Q: The target is bacterial shikimate kinase: MKIILIGCRASGKSTVGRLLSRKLGVPFVDADQLVEKTAGMSIAEMVALKGWQEFRRRETQTLASLQDPSVCVLATGGGVVLADENRRLLKKTGVVIYLKADLPDVVERLRRDAKNTQSRPPLTDGDLIKETRSVLLQRAPLYRSVADYTVETRNKNAEQAAEEIYRQLLEAGIMSKMQTLKQKTIE

The starting binder is: MSAYDRLTPGQQKLADRLRAYLRKERGENVTDADLDALEARIAGMTPEEVAELEAYFDSKDRLRAL

The predicted pose of the binder on its target:
Amino acid sequence: MKIILIGCRASGKSTVGRLLSRKLGVPFVDADQLVEKTAGMSIAEMVALKGWQEFRRRETQTLASLQDPSVCVLATGGGVVLADENRRLLKKTGVVIYLKADLPDVVERLRRDAKNTQSRPPLTDGDLIKETRSVLLQRAPLYRSVADYTVETRNKNAEQAAEEIYRQLLEAGIMSKMQTLKQKTIE
Amino acid sequence: MSAYDRLTPGQQKLADRLRAYLRKERGENVTDADLDALEARIAGMTPEEVAELEAYFDSKDRLRAL
């Protein structure tokens, strides 16, 4: 059983996921990083040299490879929900948690990430806001359709979001199921 | 009008950025044919696909800058 984090880019999936994995005492896996490790190249290079279709194929293969009973926290790429097969795999693979971020928070995190790189983005604040809104509108219904739980990230830091997820898993009785599965995996 | 000139401004920005990145990372292993194919792929991308690829690239650069 995997504890799966979905949500748009810059919603904090990796940061929250690492904190949650520590609270649960299980490994953390980043699906995008696993795709890169198995391909031997970055996703940016893969798409540039081989196209989006190759990345989406490998993304699905990576999800399919995670069907074993072991417990981990799995962070996913923002576009993981686009393919029908991926949505079916996510629901089959474990408990799906939607990290829902507000547009202003996503825009600010994206702006901060762009400023911390060697490349200066040519996008204005208006262009960044427009593109981010379009992606959120397109993908939000897909995130909702897959999610078992939703956590609003507005006015929360990553620790608070991880704690809220932990409490929801506890209240839902998922912790008992995890302990059983962790014992079977350890054998 | 060149293939590049037919790209949108967002597509042109991504093409310039990825061309420079690939030349820096792969040097001699990136051919002119690879770069022409890159432009053709970018021409077929939606604005959402462009933005998503930019985000993967921004994330990688941020980690390297640490």

Nothing here is measured in a lab, so every structure and outcome is a computed prediction.

Does changing the binder's serine 59 to glutamate undermine what the starting template does well?

A: No, it builds on it, and predicted binding improves. Ser59, in helix 3, has no steady partner, whereas Glu59 forms a salt bridge with the target's Arg9, probably helped by its longer reach and negative charge. The edit joins the template.

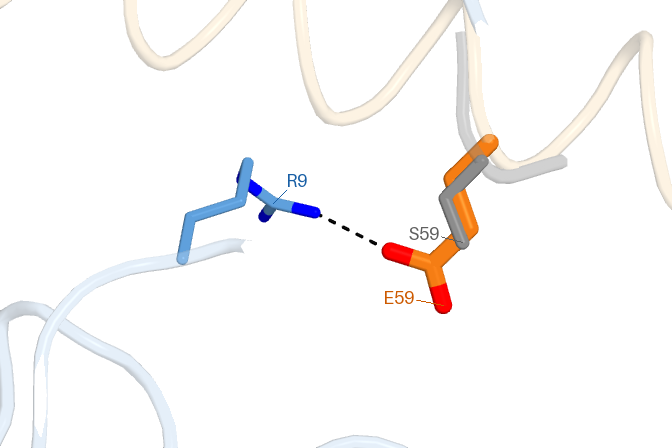
Serine 59 to glutamate, with the old side chain in gray, the new one in orange and target Arg9 in blue. Each close-up shows one of several predicted models, with close polar atoms joined by dashes; the text follows the consensus of the predictions, so the two can differ.

Q: Does the glutamate 49 to valine variant retain less affinity than the template?

A: Yes, it is predicted to retain less, so Glu49 stays. This helix 3 residue rests against the target's Trp52. The shorter, branched valine loses that contact, and the binder shifts position.

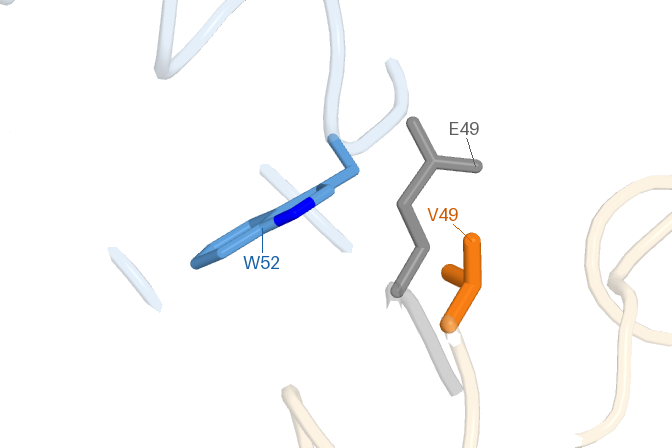
Glutamate 49 to valine, beside target Trp52.

Q: Is binding better after arginine 41 to glutamate, or not?

A: Not. It is predicted to be far worse, and Arg41 stays. From helix 2, it hydrogen-bonds to the backbone of target Ala48 and Leu49. Glutamate cannot donate such bonds, which may be why the variant cannot be placed reliably on the target.

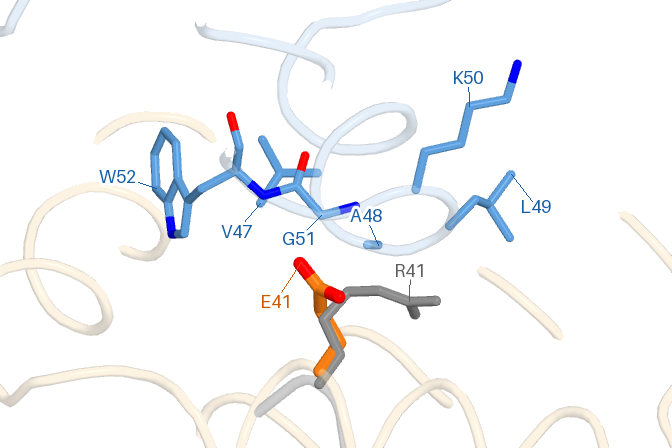
Arginine 41 to glutamate, overlaid on the template's pose near target Ala48, Leu49 and Lys50.

Q: Imagine a binder that differs from the template only by glycine 10 to lysine. How would its affinity compare?

A: Its predicted affinity is higher. Gly10, in helix 1, makes no lasting contact, while the long, positive lysine forms a salt bridge with the target's Glu131. Lys10 is carried forward.

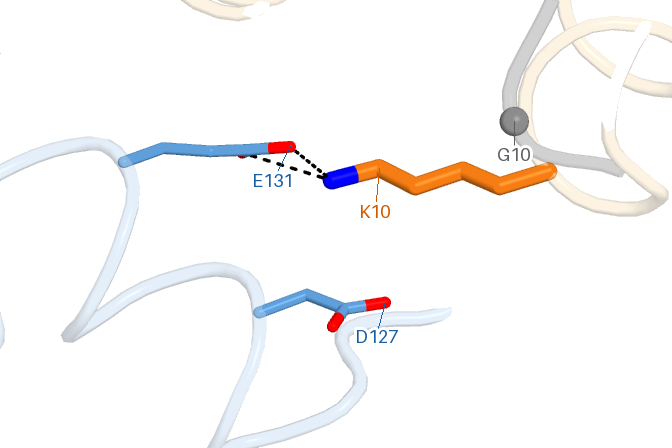
Glycine 10 to lysine, with the old binder overlaid on the new pose near target Asp127 and Glu131.

Q: Do lysine 13 to histidine and tyrosine 21 to arginine together impair binding?

A: Yes, modelled binding is severely impaired, and neither is kept. In helix 1, Lys13 only grazes target Pro122, while His13 hydrogen-bonds to target Ser119 and leans on Arg120. Position 21 moves from target Glu45 to Ala44, and the binder's Tyr56 loses its hydrogen bond to target Asp32. This step cannot divide the blame between the edits.

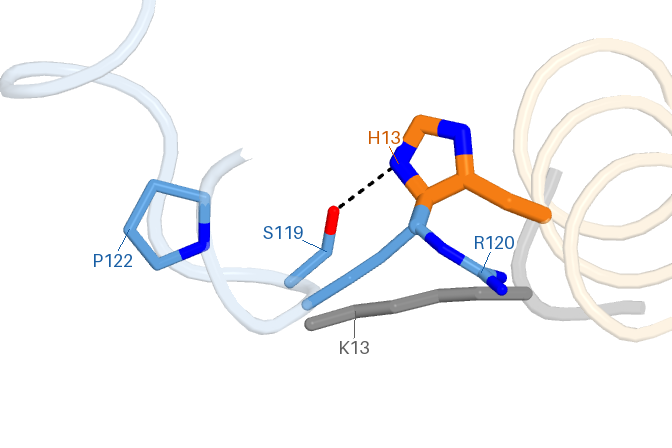
Lysine 13 to histidine, with target Ser119, Arg120 and Pro122.

Q: Give me a call on alanine 51 to arginine: keep, cut, or indifferent?

A: Indifferent; predicted binding is flat, so Ala51 stays in helix 3. It already touches target Glu131, and arginine adds a salt bridge there. However, the binder's Glu48 loses its hydrogen bond to target Ser134, which may cancel the gain.

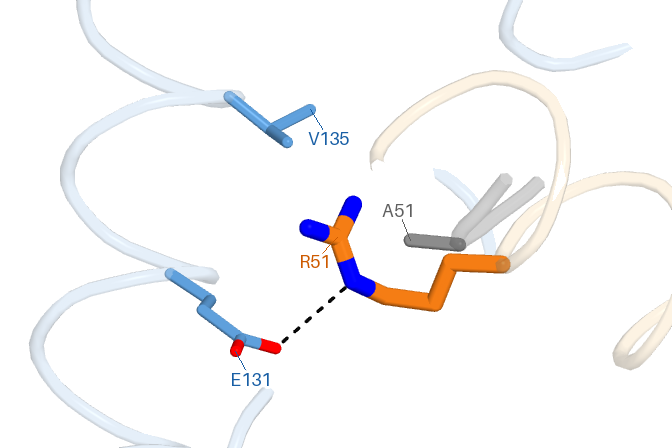
Alanine 51 to arginine, with target Glu131 and Val135.

Q: Does lysine 13 to tyrosine undermine what the template does well?

A: Yes, the prediction is far worse, so Lys13 remains. Tyrosine replaces a glancing contact with packing against target Arg120 and Pro121, but the binder shifts and its Glu48 lets go of target Ser134. A ring here may engage this target loop at the expense of the wider fit.

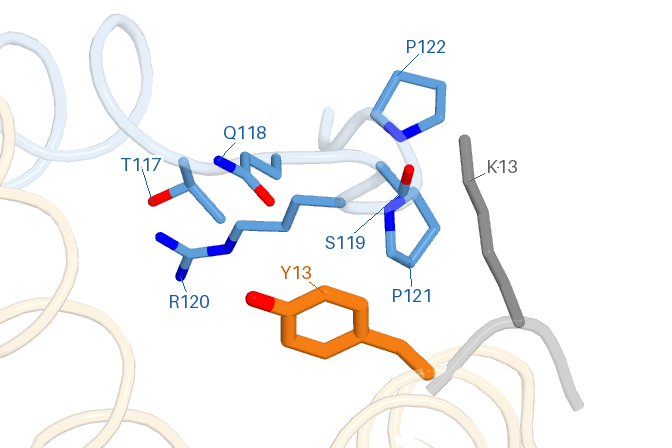
Lysine 13 to tyrosine, beside the target stretch from Thr117 to Pro122.

Q: Does the arginine 17 to proline variant retain less affinity?

A: No, it is expected to retain about the same, and the template is unchanged. Arg17, in helix 1, only brushes target Ser119 and Pro121 here, so there may be little to lose. Proline often disrupts helices, but this one settles against target Ser119 and Arg120.

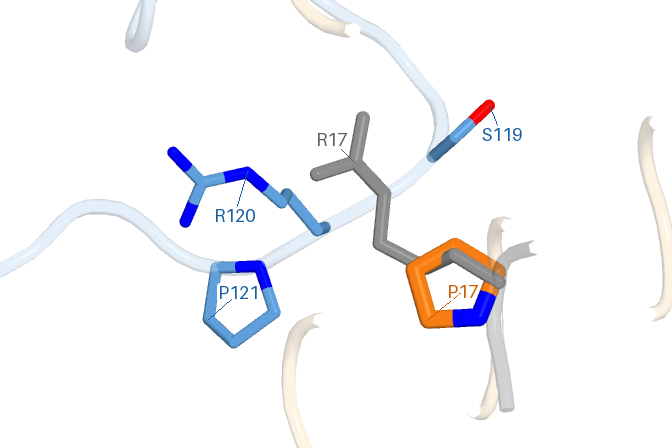
Arginine 17 to proline, with target Ser119, Arg120 and Pro121.

Q: Is binding better after arginine 26 to lysine plus lysine 60 to histidine, or not?

A: Better, yes, by prediction, and both enter the template. Lys26, in helix 1, preserves the salt bridge to target Glu45 and adds packing against it, while the binder's Tyr21 gains a hydrogen bond to the same glutamate. His60, in helix 3, touches target Ser42 as lysine did. A snugger fit around Glu45 is plausible, but neither edit is tested alone.

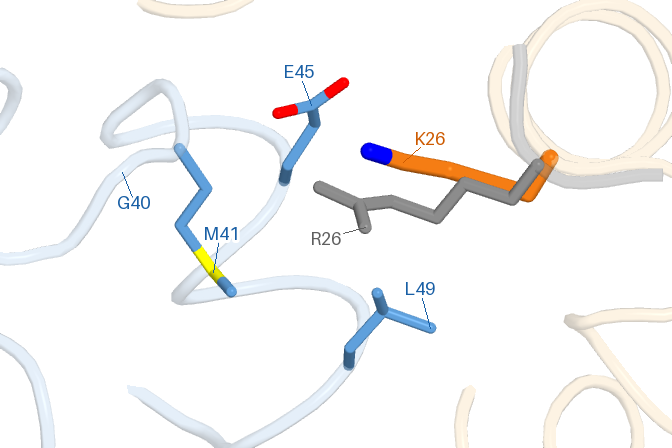
Arginine 26 to lysine, with target Glu45 and Leu49.

Q: Imagine the template with only arginine 17 to phenylalanine. How would its affinity compare?

A: Its computed affinity is far lower, so Arg17 stays. In this template the arginine hydrogen-bonds to target Ser119 and lies against Arg120. The variant has no dependable bound position, so a poor fit between the bulky ring and this polar loop is only a guess.

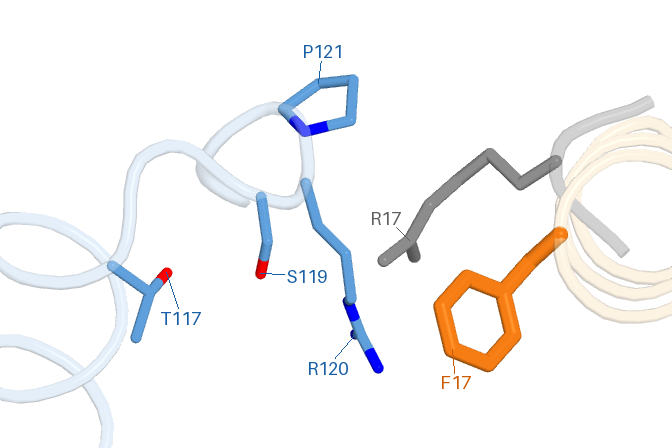
Arginine 17 to phenylalanine, with target Thr117, Ser119, Arg120 and Pro121.

Q: Does arginine 41 to threonine impair binding?

A: Yes, predicted binding falls sharply, and the edit is dropped. Threonine touches target Ala48 but loses arginine's hydrogen bonds to the backbone of Ala48 and Leu49, along with its packing against target Lys50 and Gly51. It is probably too short to reach.

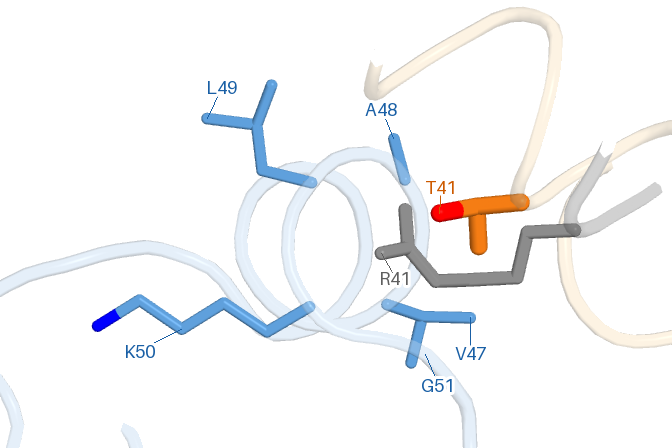
Arginine 41 to threonine, beside the target stretch from Val47 to Gly51.

Q: Give me a call on arginine 41 to glutamate in the current template: keep, cut, or indifferent?

A: Cut; modelled binding is again far worse, with no trustworthy placement. Arg41 meets the end of a target helix, where exposed backbone carbonyls generally welcome a positive donor. An acid is likely to be repelled there.

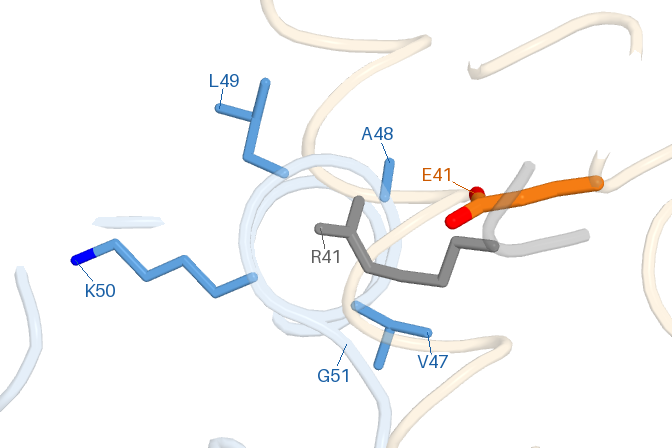
Arginine 41 to glutamate, overlaid on the template's pose beside target Val47 to Gly51.

Q: Does arginine 17 to alanine undermine the template?

A: No, it keeps pace in the predictions, though it is not adopted. Alanine gives up the hydrogen bonds to target Ser119 but still sits against Ser119 and Arg120, and it removes a positive charge near the latter. Those bonds therefore look dispensable, which suggests that phenylalanine's trouble is its shape.

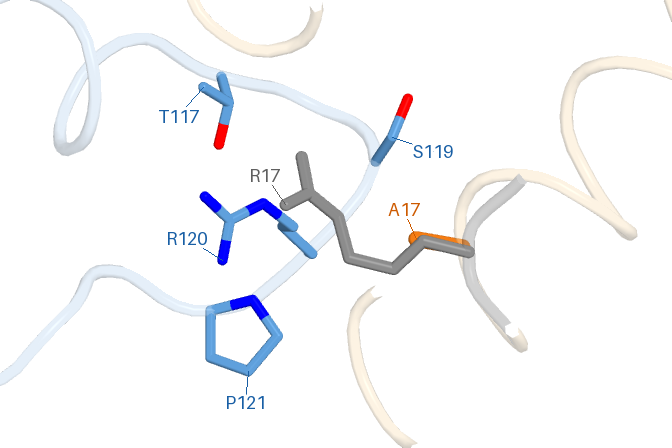
Arginine 17 to alanine, with target Thr117, Ser119, Arg120 and Pro121.

Q: Does the lysine 10 to histidine variant retain less affinity?

A: No, its computed affinity is about the same, and Lys10 stays. Histidine loses the salt bridge to target Glu131 and only skims target Leu123. The contacts do not explain why this costs so little.

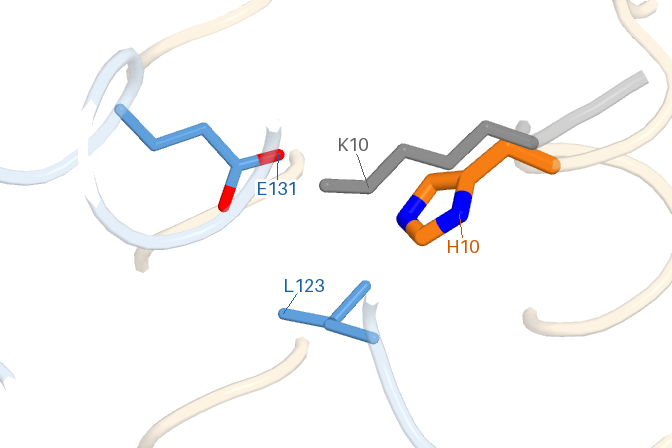
Lysine 10 to histidine, with target Leu123 and Glu131.

Q: Is binding better after histidine 60 to methionine, or not?

A: Not better; it is predicted to be roughly unchanged, so His60 remains. Both side chains lie against target Ser42, and methionine also reaches Ala44. This spot seems to accept either a polar ring or a flexible nonpolar chain.

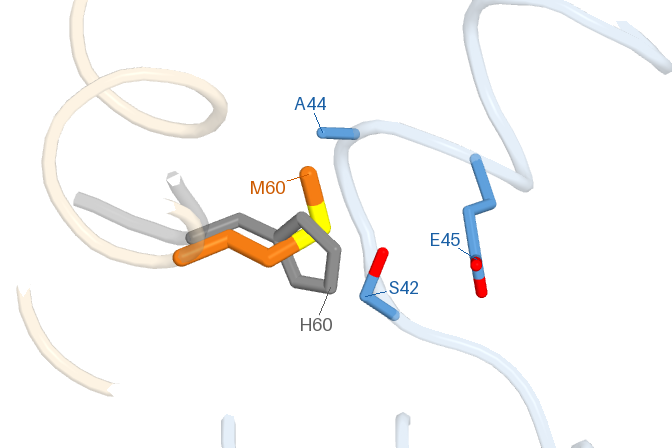
Histidine 60 to methionine, with target Ser42, Ala44 and Glu45.

Q: Imagine that the only difference is glutamate 59 to valine. How would affinity compare?

A: It is predicted to be far lower than the template's, so Glu59 stays. The short, uncharged valine loses the salt bridge to target Arg9 and finds no other steady partner. Together with the first step, this points to a real preference for an acid here.

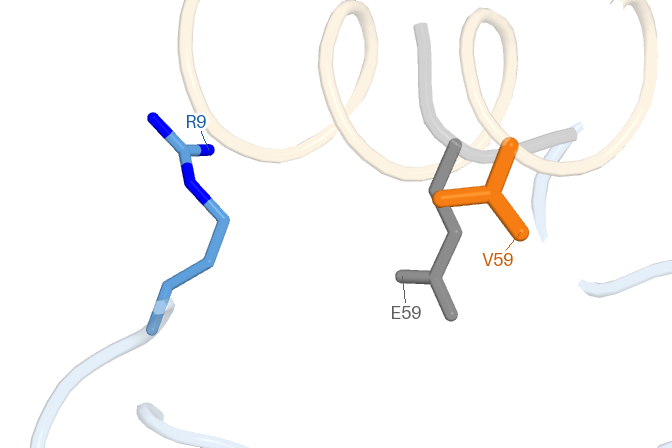
Glutamate 59 to valine, beside target Arg9.

Q: Do arginine 41 to lysine and glutamate 48 to glutamine together impair binding?

A: Yes, predicted binding is impaired, and both are dropped. Lys41 keeps the backbone hydrogen bond to target Leu49 but misses the one to Ala48. Gln48, in helix 3, still bonds to target Ser134 but no longer packs against it or Gln138. Either edit, or both, could be responsible.

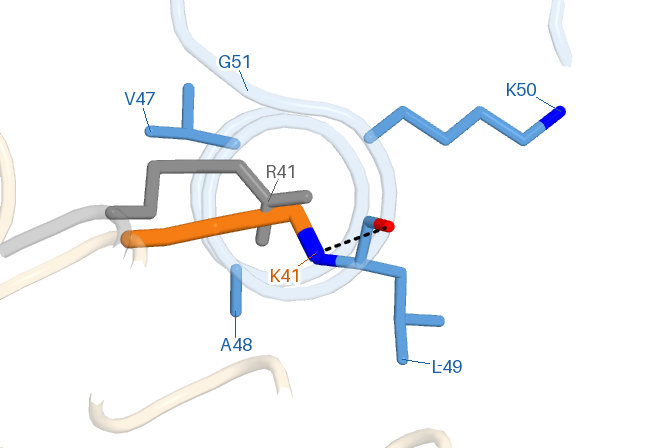
Arginine 41 to lysine, with target Ala48, Leu49 and Lys50.

Q: Give me a call on lysine 10 to glycine: keep, cut, or indifferent?

A: Cut; computed binding worsens. The salt bridge to target Glu131 disappears, as does the one between binder Lys26 and target Glu45. Since histidine manages without the Glu131 bridge, glycine's lack of a side chain or its tendency to loosen helices may matter too.

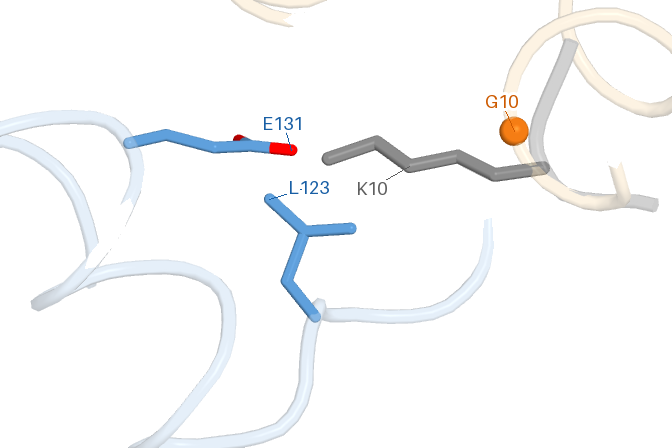
Lysine 10 to glycine, with target Leu123 and Glu131.

Q: Which design comes out best overall?

A: It is the template carrying glycine 10 to lysine, arginine 26 to lysine, serine 59 to glutamate and lysine 60 to histidine. It is predicted to bind far better than the start, with a confidently modelled interface.

Its sequence is: MSAYDRLTPKQQKLADRLRAYLRKEKGENVTDADLDALEARIAGMTPEEVAELEAYFDEHDRLRAL

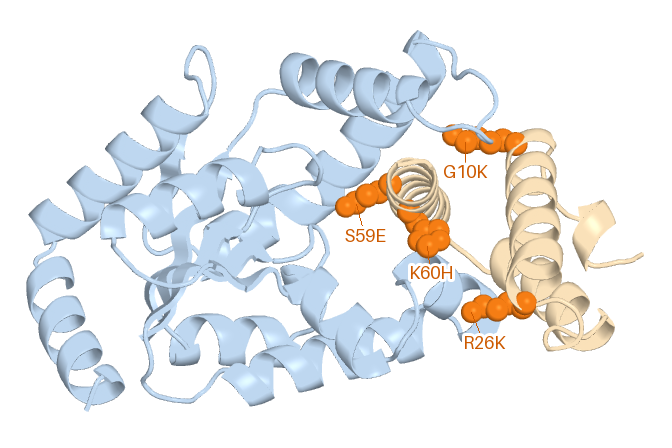
The final complex, with the target in pale blue, the binder in pale orange and the side chains that differ from the start as orange spheres.

Q: What does this target want from a binder?

A: The predictions most clearly favor arginine at binder position 41, donating hydrogen bonds to the backbone of target Ala48 and Leu49, and glutamate at 59, paired with target Arg9. They prefer glutamate to valine at 49, against target Trp52, and lysine or histidine to glycine at 10. The binder's Lys26 and His60 are favored as a pair, though methionine serves equally at 60.

Helix 3 supplies much of the remaining modelled interface, through positions these steps never edit. Its Glu52, Leu53 and Tyr56 gather around target Trp52. Glu52 also pairs with target Arg56 and Arg139, and the binder's Glu54 and Asp58 pair with target Arg120.

The predictions argue against threonine or glutamate at binder position 41 and valine at 59. They also disfavor tyrosine at 13 and phenylalanine at 17, so bulky aromatic rings at these two positions, facing the target loop around Arg120, are best avoided.